# A nanobody on the helices and loops of a tetratricopeptide repeat protein

The surface this nanobody covers is a set of helices bearing exposed hydrophobic side chains, bordered by a glycine-rich turn and a few charged residues. It belongs to a tetratricopeptide repeat-containing protein from Gloeomargarita lithophora, and the sequence here may be just one domain of it.

Target sequence: MNLDANNAIAYTARSMARAFTKDFRGALEDANRAMQINPTNSDNYFVRGVAKMGLGDGVGGCGDLQTAANLGSAEARTTYQQLCR

Starting nanobody: QVQLQESGGGLVQPGGSLRLSCSASGSISDFISVGWYRQALGKQRELVANIGDGGITNYIDSVKGRFTISRDNAKNMVYLQMNSLKPEDTAVYFCNAVRLSEERSFRLEDYWGQGTQVTVSS

Every structure and outcome here is a computational prediction, and none has been confirmed by experiment. Residues are numbered sequentially along each chain, without an antibody numbering scheme. Target residues are labelled as such; all others are the binder's.

At the start, the binder's CDR3 loop lies across the helices, CDR1 and CDR2 meet target K22, F24 and the turn around target G56, and the framework reaches target Q82 and L83. Each step mutates the incumbent, the best design so far.

## The hydrophobic patch and the turn

Step 1 changes L to K at position 100 in CDR3, and predicted affinity decreases sharply. L100 rests on a hydrophobic patch formed by target A19, F20 and V50. With lysine, the model cannot place the binder reliably, plausibly because the patch offers no partner for a buried charge. Leucine stays.

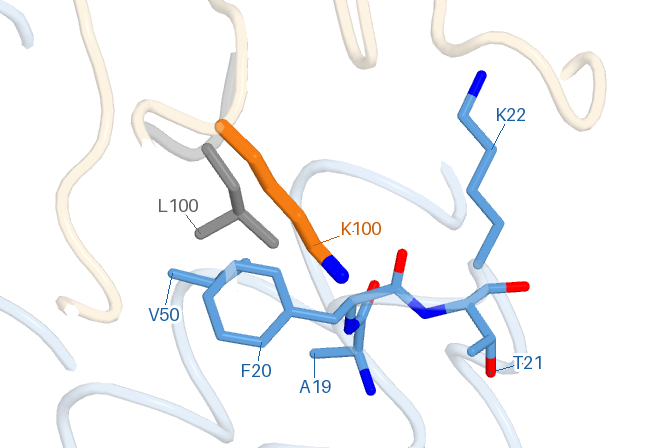
L to K at position 100, with the variant laid onto the earlier pose, shows the old side chain in gray, the new in orange, and target A19, F20, K22 and V50 in blue. Throughout, dashed lines are the polar contacts of just the one model drawn; the discussion ignores those that don't recur across predictions.

Step 2, G to Q at position 52 in CDR2, makes the design much less likely to bind, by the model. G52 only grazes target M53, G54 and G56, and the variant has no dependable docked structure. There is probably too little room for a long side chain, and glycine is retained.

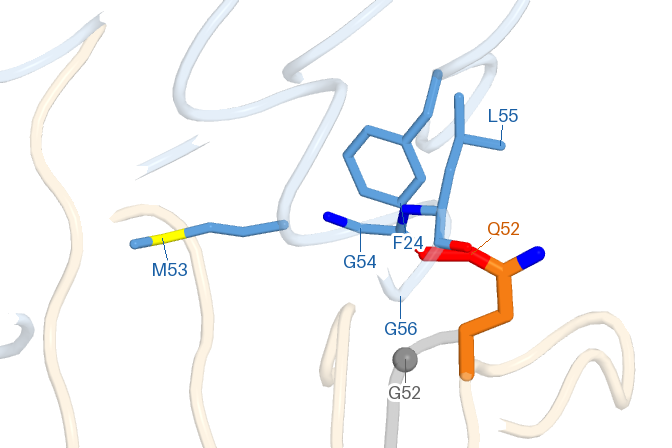
G to Q at position 52 is shown beside target M53, G54, L55 and G56.

Step 3 combines S to M at position 33 in CDR1 with D to P at position 110 in CDR3, and predicted affinity increases greatly. Where serine hardly reaches target M53, methionine lies against target M53, G56 and G58. Proline keeps the aspartate's contact with target L83 and adds target Q82. Elsewhere, L108 gains target M53 and L65, and W112 hydrogen-bonds to the backbone of target Q82, while Y37 loses its hydrogen bond to target L83 and R107 its salt bridge to target E75.

Better nonpolar packing may outweigh those losses, though neither mutation can be credited alone. Both enter the incumbent.

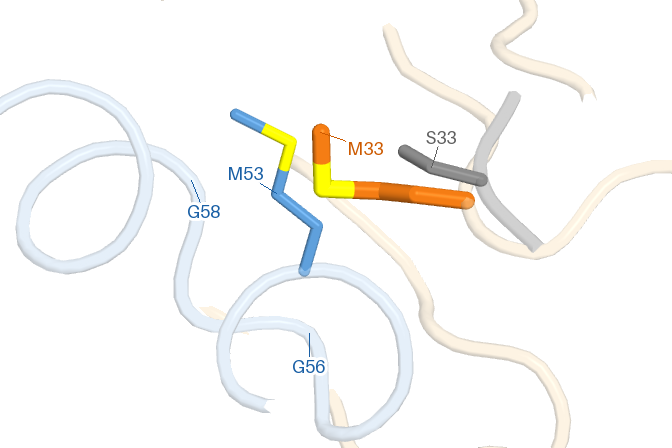
S to M at position 33 is shown with target M53, G56 and G58.

## The CDR2 rim and the helical face

In step 4, I to L at position 56 in CDR2 leaves predicted affinity about the same. Both isomers lean on target L55, so the location of the branch seems unimportant. The incumbent keeps isoleucine.

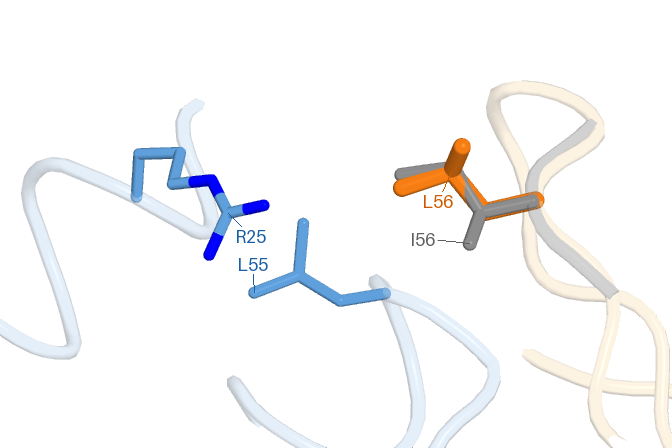
I to L at position 56 appears next to target R25 and L55.

Step 5 pairs D to Y at position 53 in CDR2 with L to V at position 108 in CDR3, and the model finds binding about as likely as before. Tyrosine gives up the salt bridge to target K22 but still covers target K22 and F24 and keeps a backbone hydrogen bond to target G54. Leucine touches target V50, M53, L65 and T79, whereas the shorter valine touches target F46 and T79. Both mutations may be tolerated, or their effects may cancel. Neither is kept.

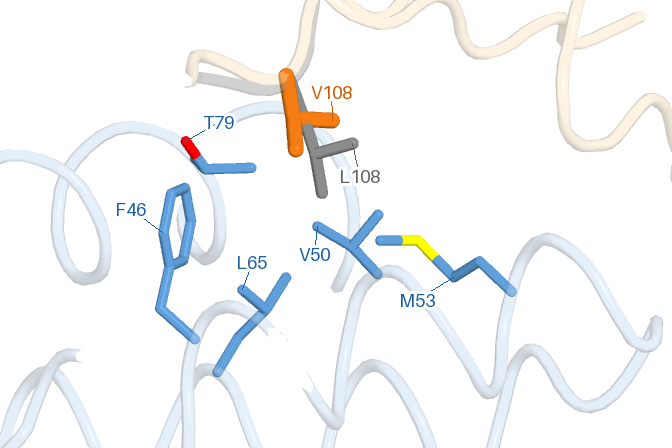
L to V at position 108 is drawn among target F46, V50, M53, L65 and T79.

Step 6 makes two CDR3 mutations, L to Y at position 100 and F to I at position 106, and predicted affinity falls steeply. Tyrosine retains leucine's partners and adds a hydrogen bond to the backbone of target F20. Isoleucine keeps target M16, F46 and V50 but loses target A19, F20 and V47, and D53 loses its hold on target K22 and F24. Thinner packing at 106 or displacement by the bulky tyrosine could be responsible. The pair is discarded.

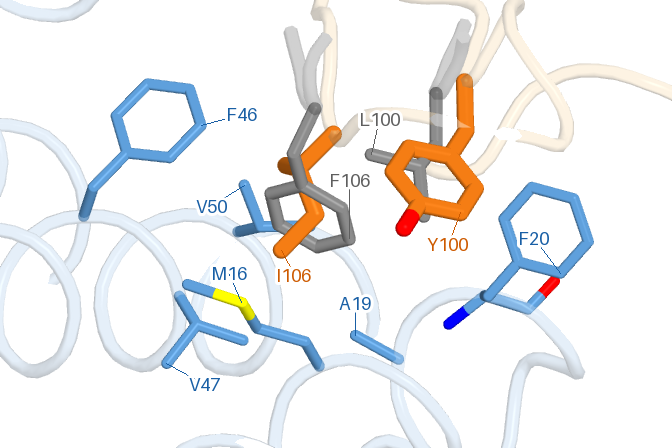
L to Y at position 100 and F to I at position 106 are shown with target M16, A19, F20, F46 and V50.

With step 7, L to V at position 100 and F to V at position 106, binding becomes far less likely, by the model. V100 reaches only target F20, and V106 only target M16 and V50, while M33 slips off target G56 and G58. Hydrophobic character alone seems insufficient when the side chains are this short. The incumbent stands.

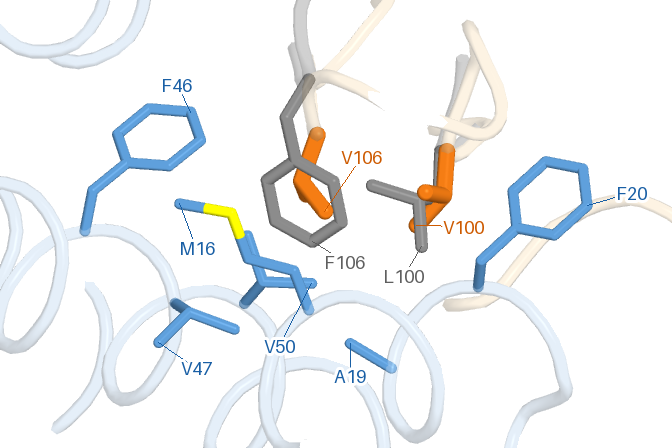
L to V at position 100 and F to V at position 106 are shown with target M16, A19, F20, F46 and V50.

## The turn's backbone and the neighbouring helices

Step 8 changes N to Q at position 58 in CDR2, and predicted affinity increases. Asparagine rests on target G56. Glutamine, one methylene longer, lies against target D57 and V59 and hydrogen-bonds to target D57 and the backbone of target G58 and V59. N50 loses its bond to target G58, and I56 its contact with target L55. The extra reach appears to suit the turn's exposed polar groups, and Q58 joins the incumbent.

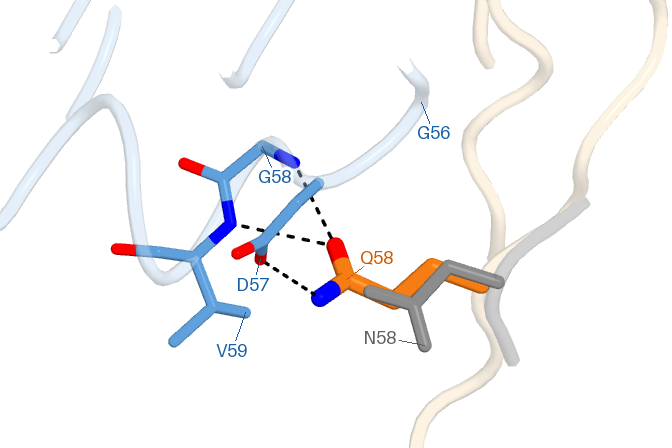
N to Q at position 58 is shown along target G56, D57, G58 and V59.

Step 9, L to W at position 108, brings a large decrease in predicted affinity. Leucine nestles among target V50, M53, L65 and T79, but with tryptophan no trustworthy complex emerges. The rigid indole is probably too large for this space, so leucine remains.

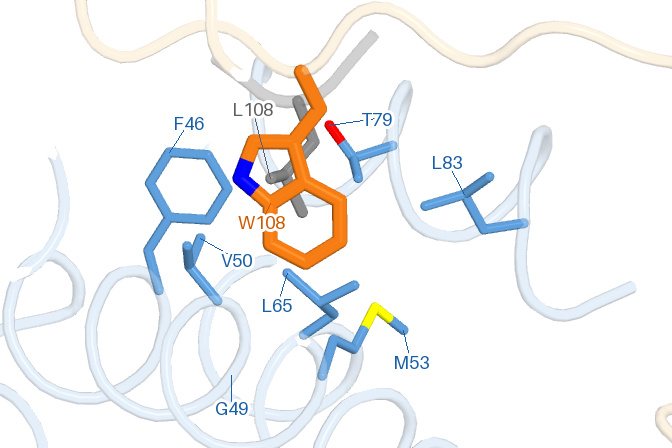
L to W at position 108 is drawn with target F46, V50, M53, L65 and T79.

Step 10 tries D to Q at position 53 with Q to N at position 58, and the design is less likely to bind, by the model. Q53 keeps the backbone bond to target G54 but loses the salt bridge to target K22 and the contact with target F24. N58 retreats to target G56, giving up the bonds further along the turn. Undoing step 8 could explain the decline by itself, so the cost of losing the charge is unclear. Neither mutation is adopted.

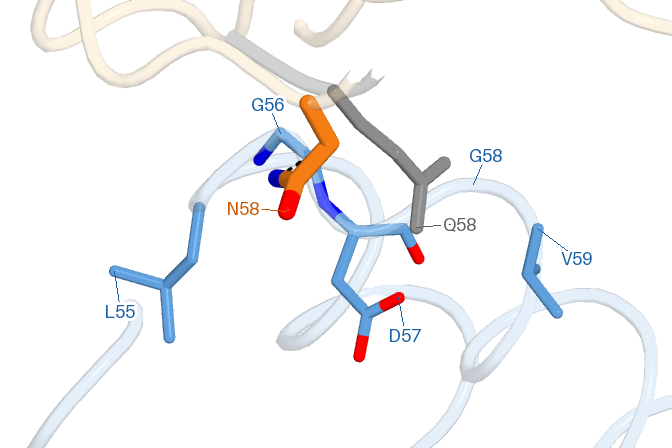
Q to N at position 58 appears beside target G56, D57, G58 and V59.

## Around target F20 and F24

In step 11, I to H at position 32 in CDR1, predicted affinity drops greatly. Isoleucine sits against target F24 and V50, whereas histidine only brushes target F24. Nearby, M33 loses target G58, and D53 loses target F24 and its backbone bond to target G54. A flat, polar ring seems to fit this greasy spot poorly and unsettle its neighbours. I32 stays.

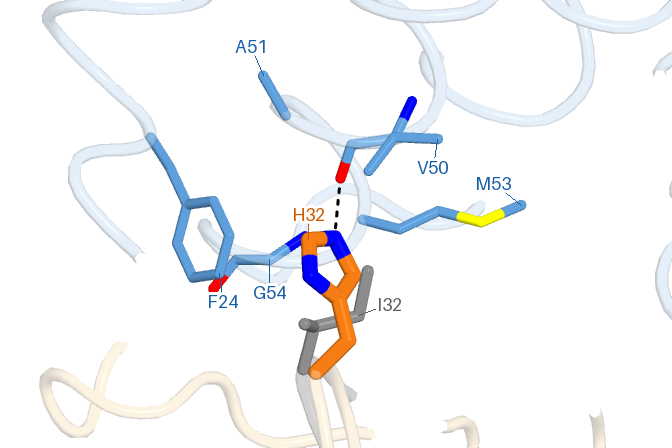
I to H at position 32 is shown with target F24, V50, M53 and G54.

Step 12 joins I to F at position 51 in CDR2 with L to A at position 100, and predicted affinity decreases. Position 51 has little contact with the target in either form. Alanine gives up target A19 and V50 and scarcely reaches target F20, while F106 loses target M16. Uncovering the patch is the likelier cause, although F51 could also disturb the binder's own fold. Both are dropped.

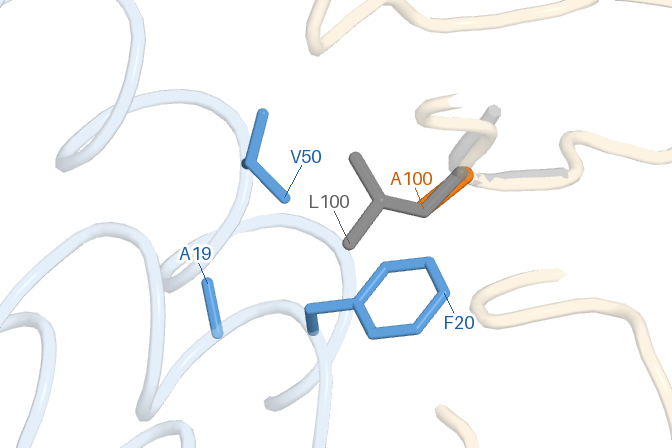
L to A at position 100 is shown facing target A19, F20 and V50.

Step 13, E to R at position 102 in CDR3, makes no appreciable difference to predicted affinity. Glutamate skims target F20, while arginine lies against it and hydrogen-bonds to its backbone. Since reversing the charge and adding contacts matter so little, this position is probably peripheral. The incumbent keeps E102.

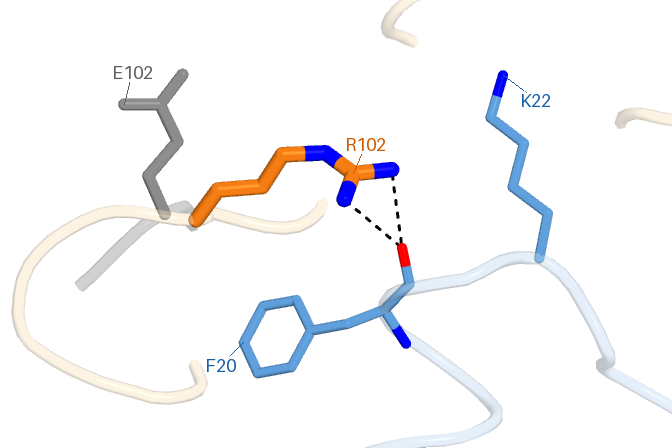
E to R at position 102 appears near target F20 and K22.

## The C-terminal helix

Step 14 couples N to R at position 50 in CDR2 with P to G at position 110, and the model makes binding much less likely. Asparagine lightly touches the turn, whereas arginine extends to bond with the backbone of target L83. Glycine loses proline's packing against target Q82 and L83, and the bonds from D53 to target G54 and from Q58 to target D57 disappear. Crowding by arginine, a looser CDR3, or both may be at work. The incumbent is unchanged.

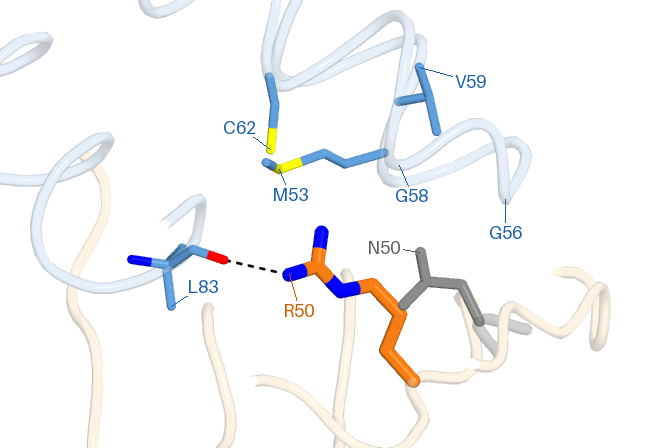
N to R at position 50 is drawn with target G56, G58, V59 and L83.

Step 15 changes F to Q at position 106, and the design is more likely to bind, by the model. In the incumbent, phenylalanine contacts target M16, F46, V47 and V50. Glutamine instead hydrogen-bonds to target T79 and Q82 on the C-terminal helix. R107 gains a backbone hydrogen bond to target E75, I32 gains target M53, and I56 regains target L55.

The complete change of partners suggests that CDR3 rearranges, letting the amide find polar groups away from the hydrophobic site. Even a well-packed residue can be replaceable, and Q106 is carried forward.

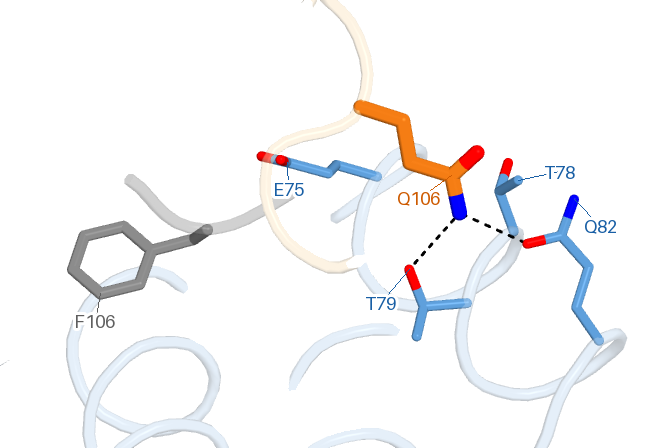
F to Q at position 106, with the old binder laid onto the new pose, is shown with target E75, T78, T79 and Q82.

## Around target M53 and G54

After step 16, M to L at position 33, predicted affinity is essentially level. Leucine holds target M53 and G56 but misses target G58, and I56 lets go of target L55. A similarly sized hydrophobic side chain apparently serves about as well. Methionine stays.

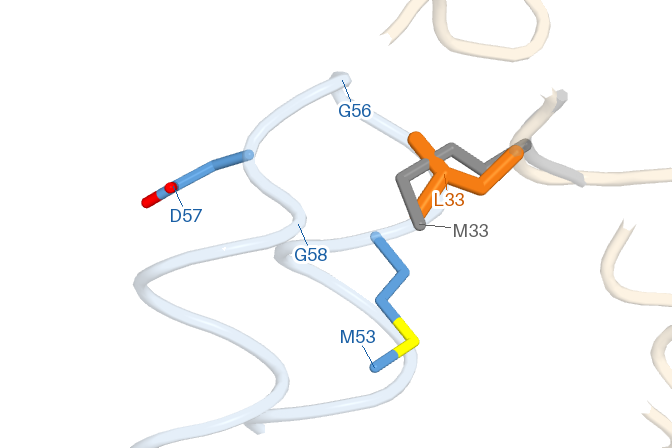
M to L at position 33 is shown beside target M53, G56 and G58.

Step 17, G to A at position 52, leaves the design about as likely to bind, by the model. Both residues only graze target M53 through G56. D53 loses its packing against target K22 and F24 and its bond to target G54, while R107 gains a salt bridge to target D43. Read alongside step 2, this suggests that a methyl group can be accommodated where glutamine cannot. Glycine is kept.

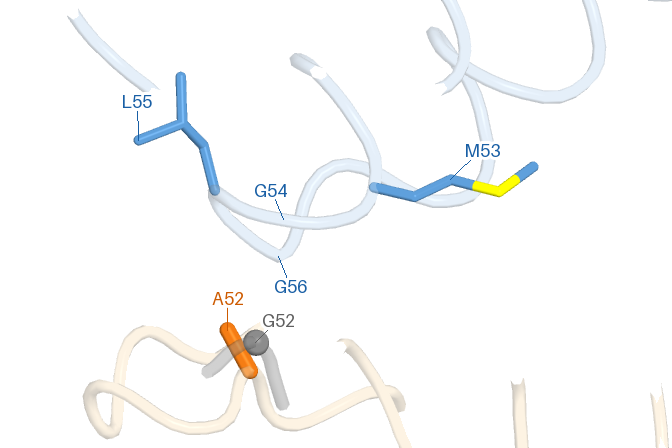
G to A at position 52 is drawn with target M53, G54, L55 and G56.

Step 18 combines D to L at position 53 with L to S at position 100, and predicted affinity decreases sharply. L53 preserves the aspartate's packing and backbone bond but cannot form its salt bridge. Serine makes no lasting contact with the patch that leucine covers. S29 also loses its bond to target K22, and I32 comes away from target M53 and G54. Because step 5 loses the same salt bridge with little net effect, position 100 is the stronger suspect. Neither mutation is kept.

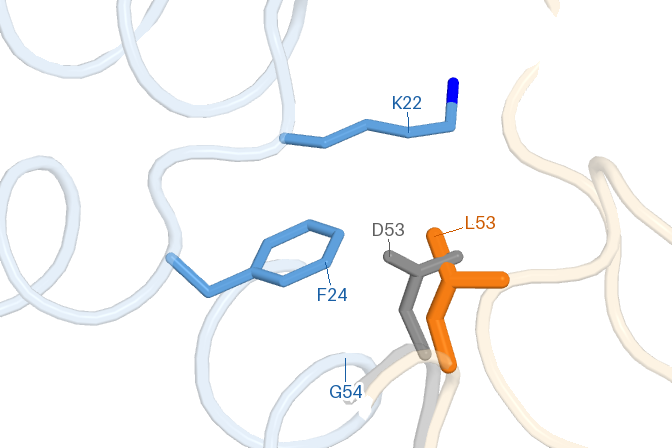
D to L at position 53 is shown with target K22, F24 and G54.

## The whole interface

The best design is the incumbent from step 15, with predicted affinity far above that of the start and a confidently modelled interface. It carries S to M at position 33, N to Q at position 58, F to Q at position 106 and D to P at position 110.

Final nanobody: QVQLQESGGGLVQPGGSLRLSCSASGSISDFIMVGWYRQALGKQRELVANIGDGGITQYIDSVKGRFTISRDNAKNMVYLQMNSLKPEDTAVYFCNAVRLSEERSQRLEPYWGQGTQVTVSS

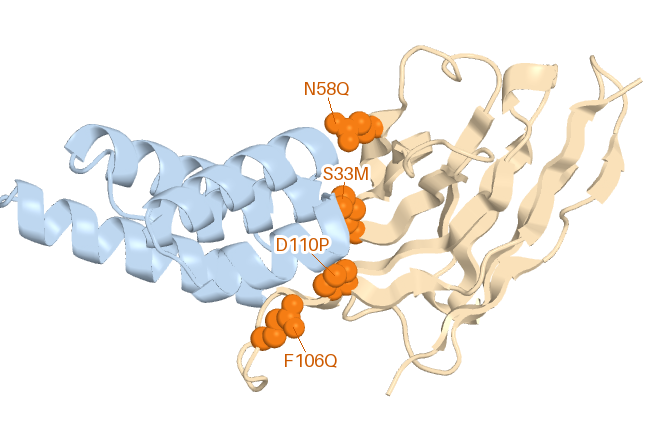
The final complex shows the target in pale blue and the binder in pale orange, with side chains that differ from the start as orange spheres.

The predictions favor medium-sized hydrophobic side chains over the helices: I32 against target F24, L100 on target A19, F20 and V50, and L108 among target F46, V50, L65 and T79. Every variant lacking L100 fares worse, although only lysine is tested alone. Methionine or leucine at 33 suits target M53, and proline at 110 suits target Q82 and L83, with the gain at these two positions seen only jointly.

Around this core, the predictions favor glutamines that reach polar partners, Q58 at the turn and Q106 on target T79 and Q82. D53 pairs with target K22, but its charge appears negotiable, and positions 56 and 102 tolerate the substitutions tried. The model argues against a charged or much smaller residue at 100, histidine at 32, tryptophan at 108, a long side chain at 52, and arginine at 50 together with glycine at 110.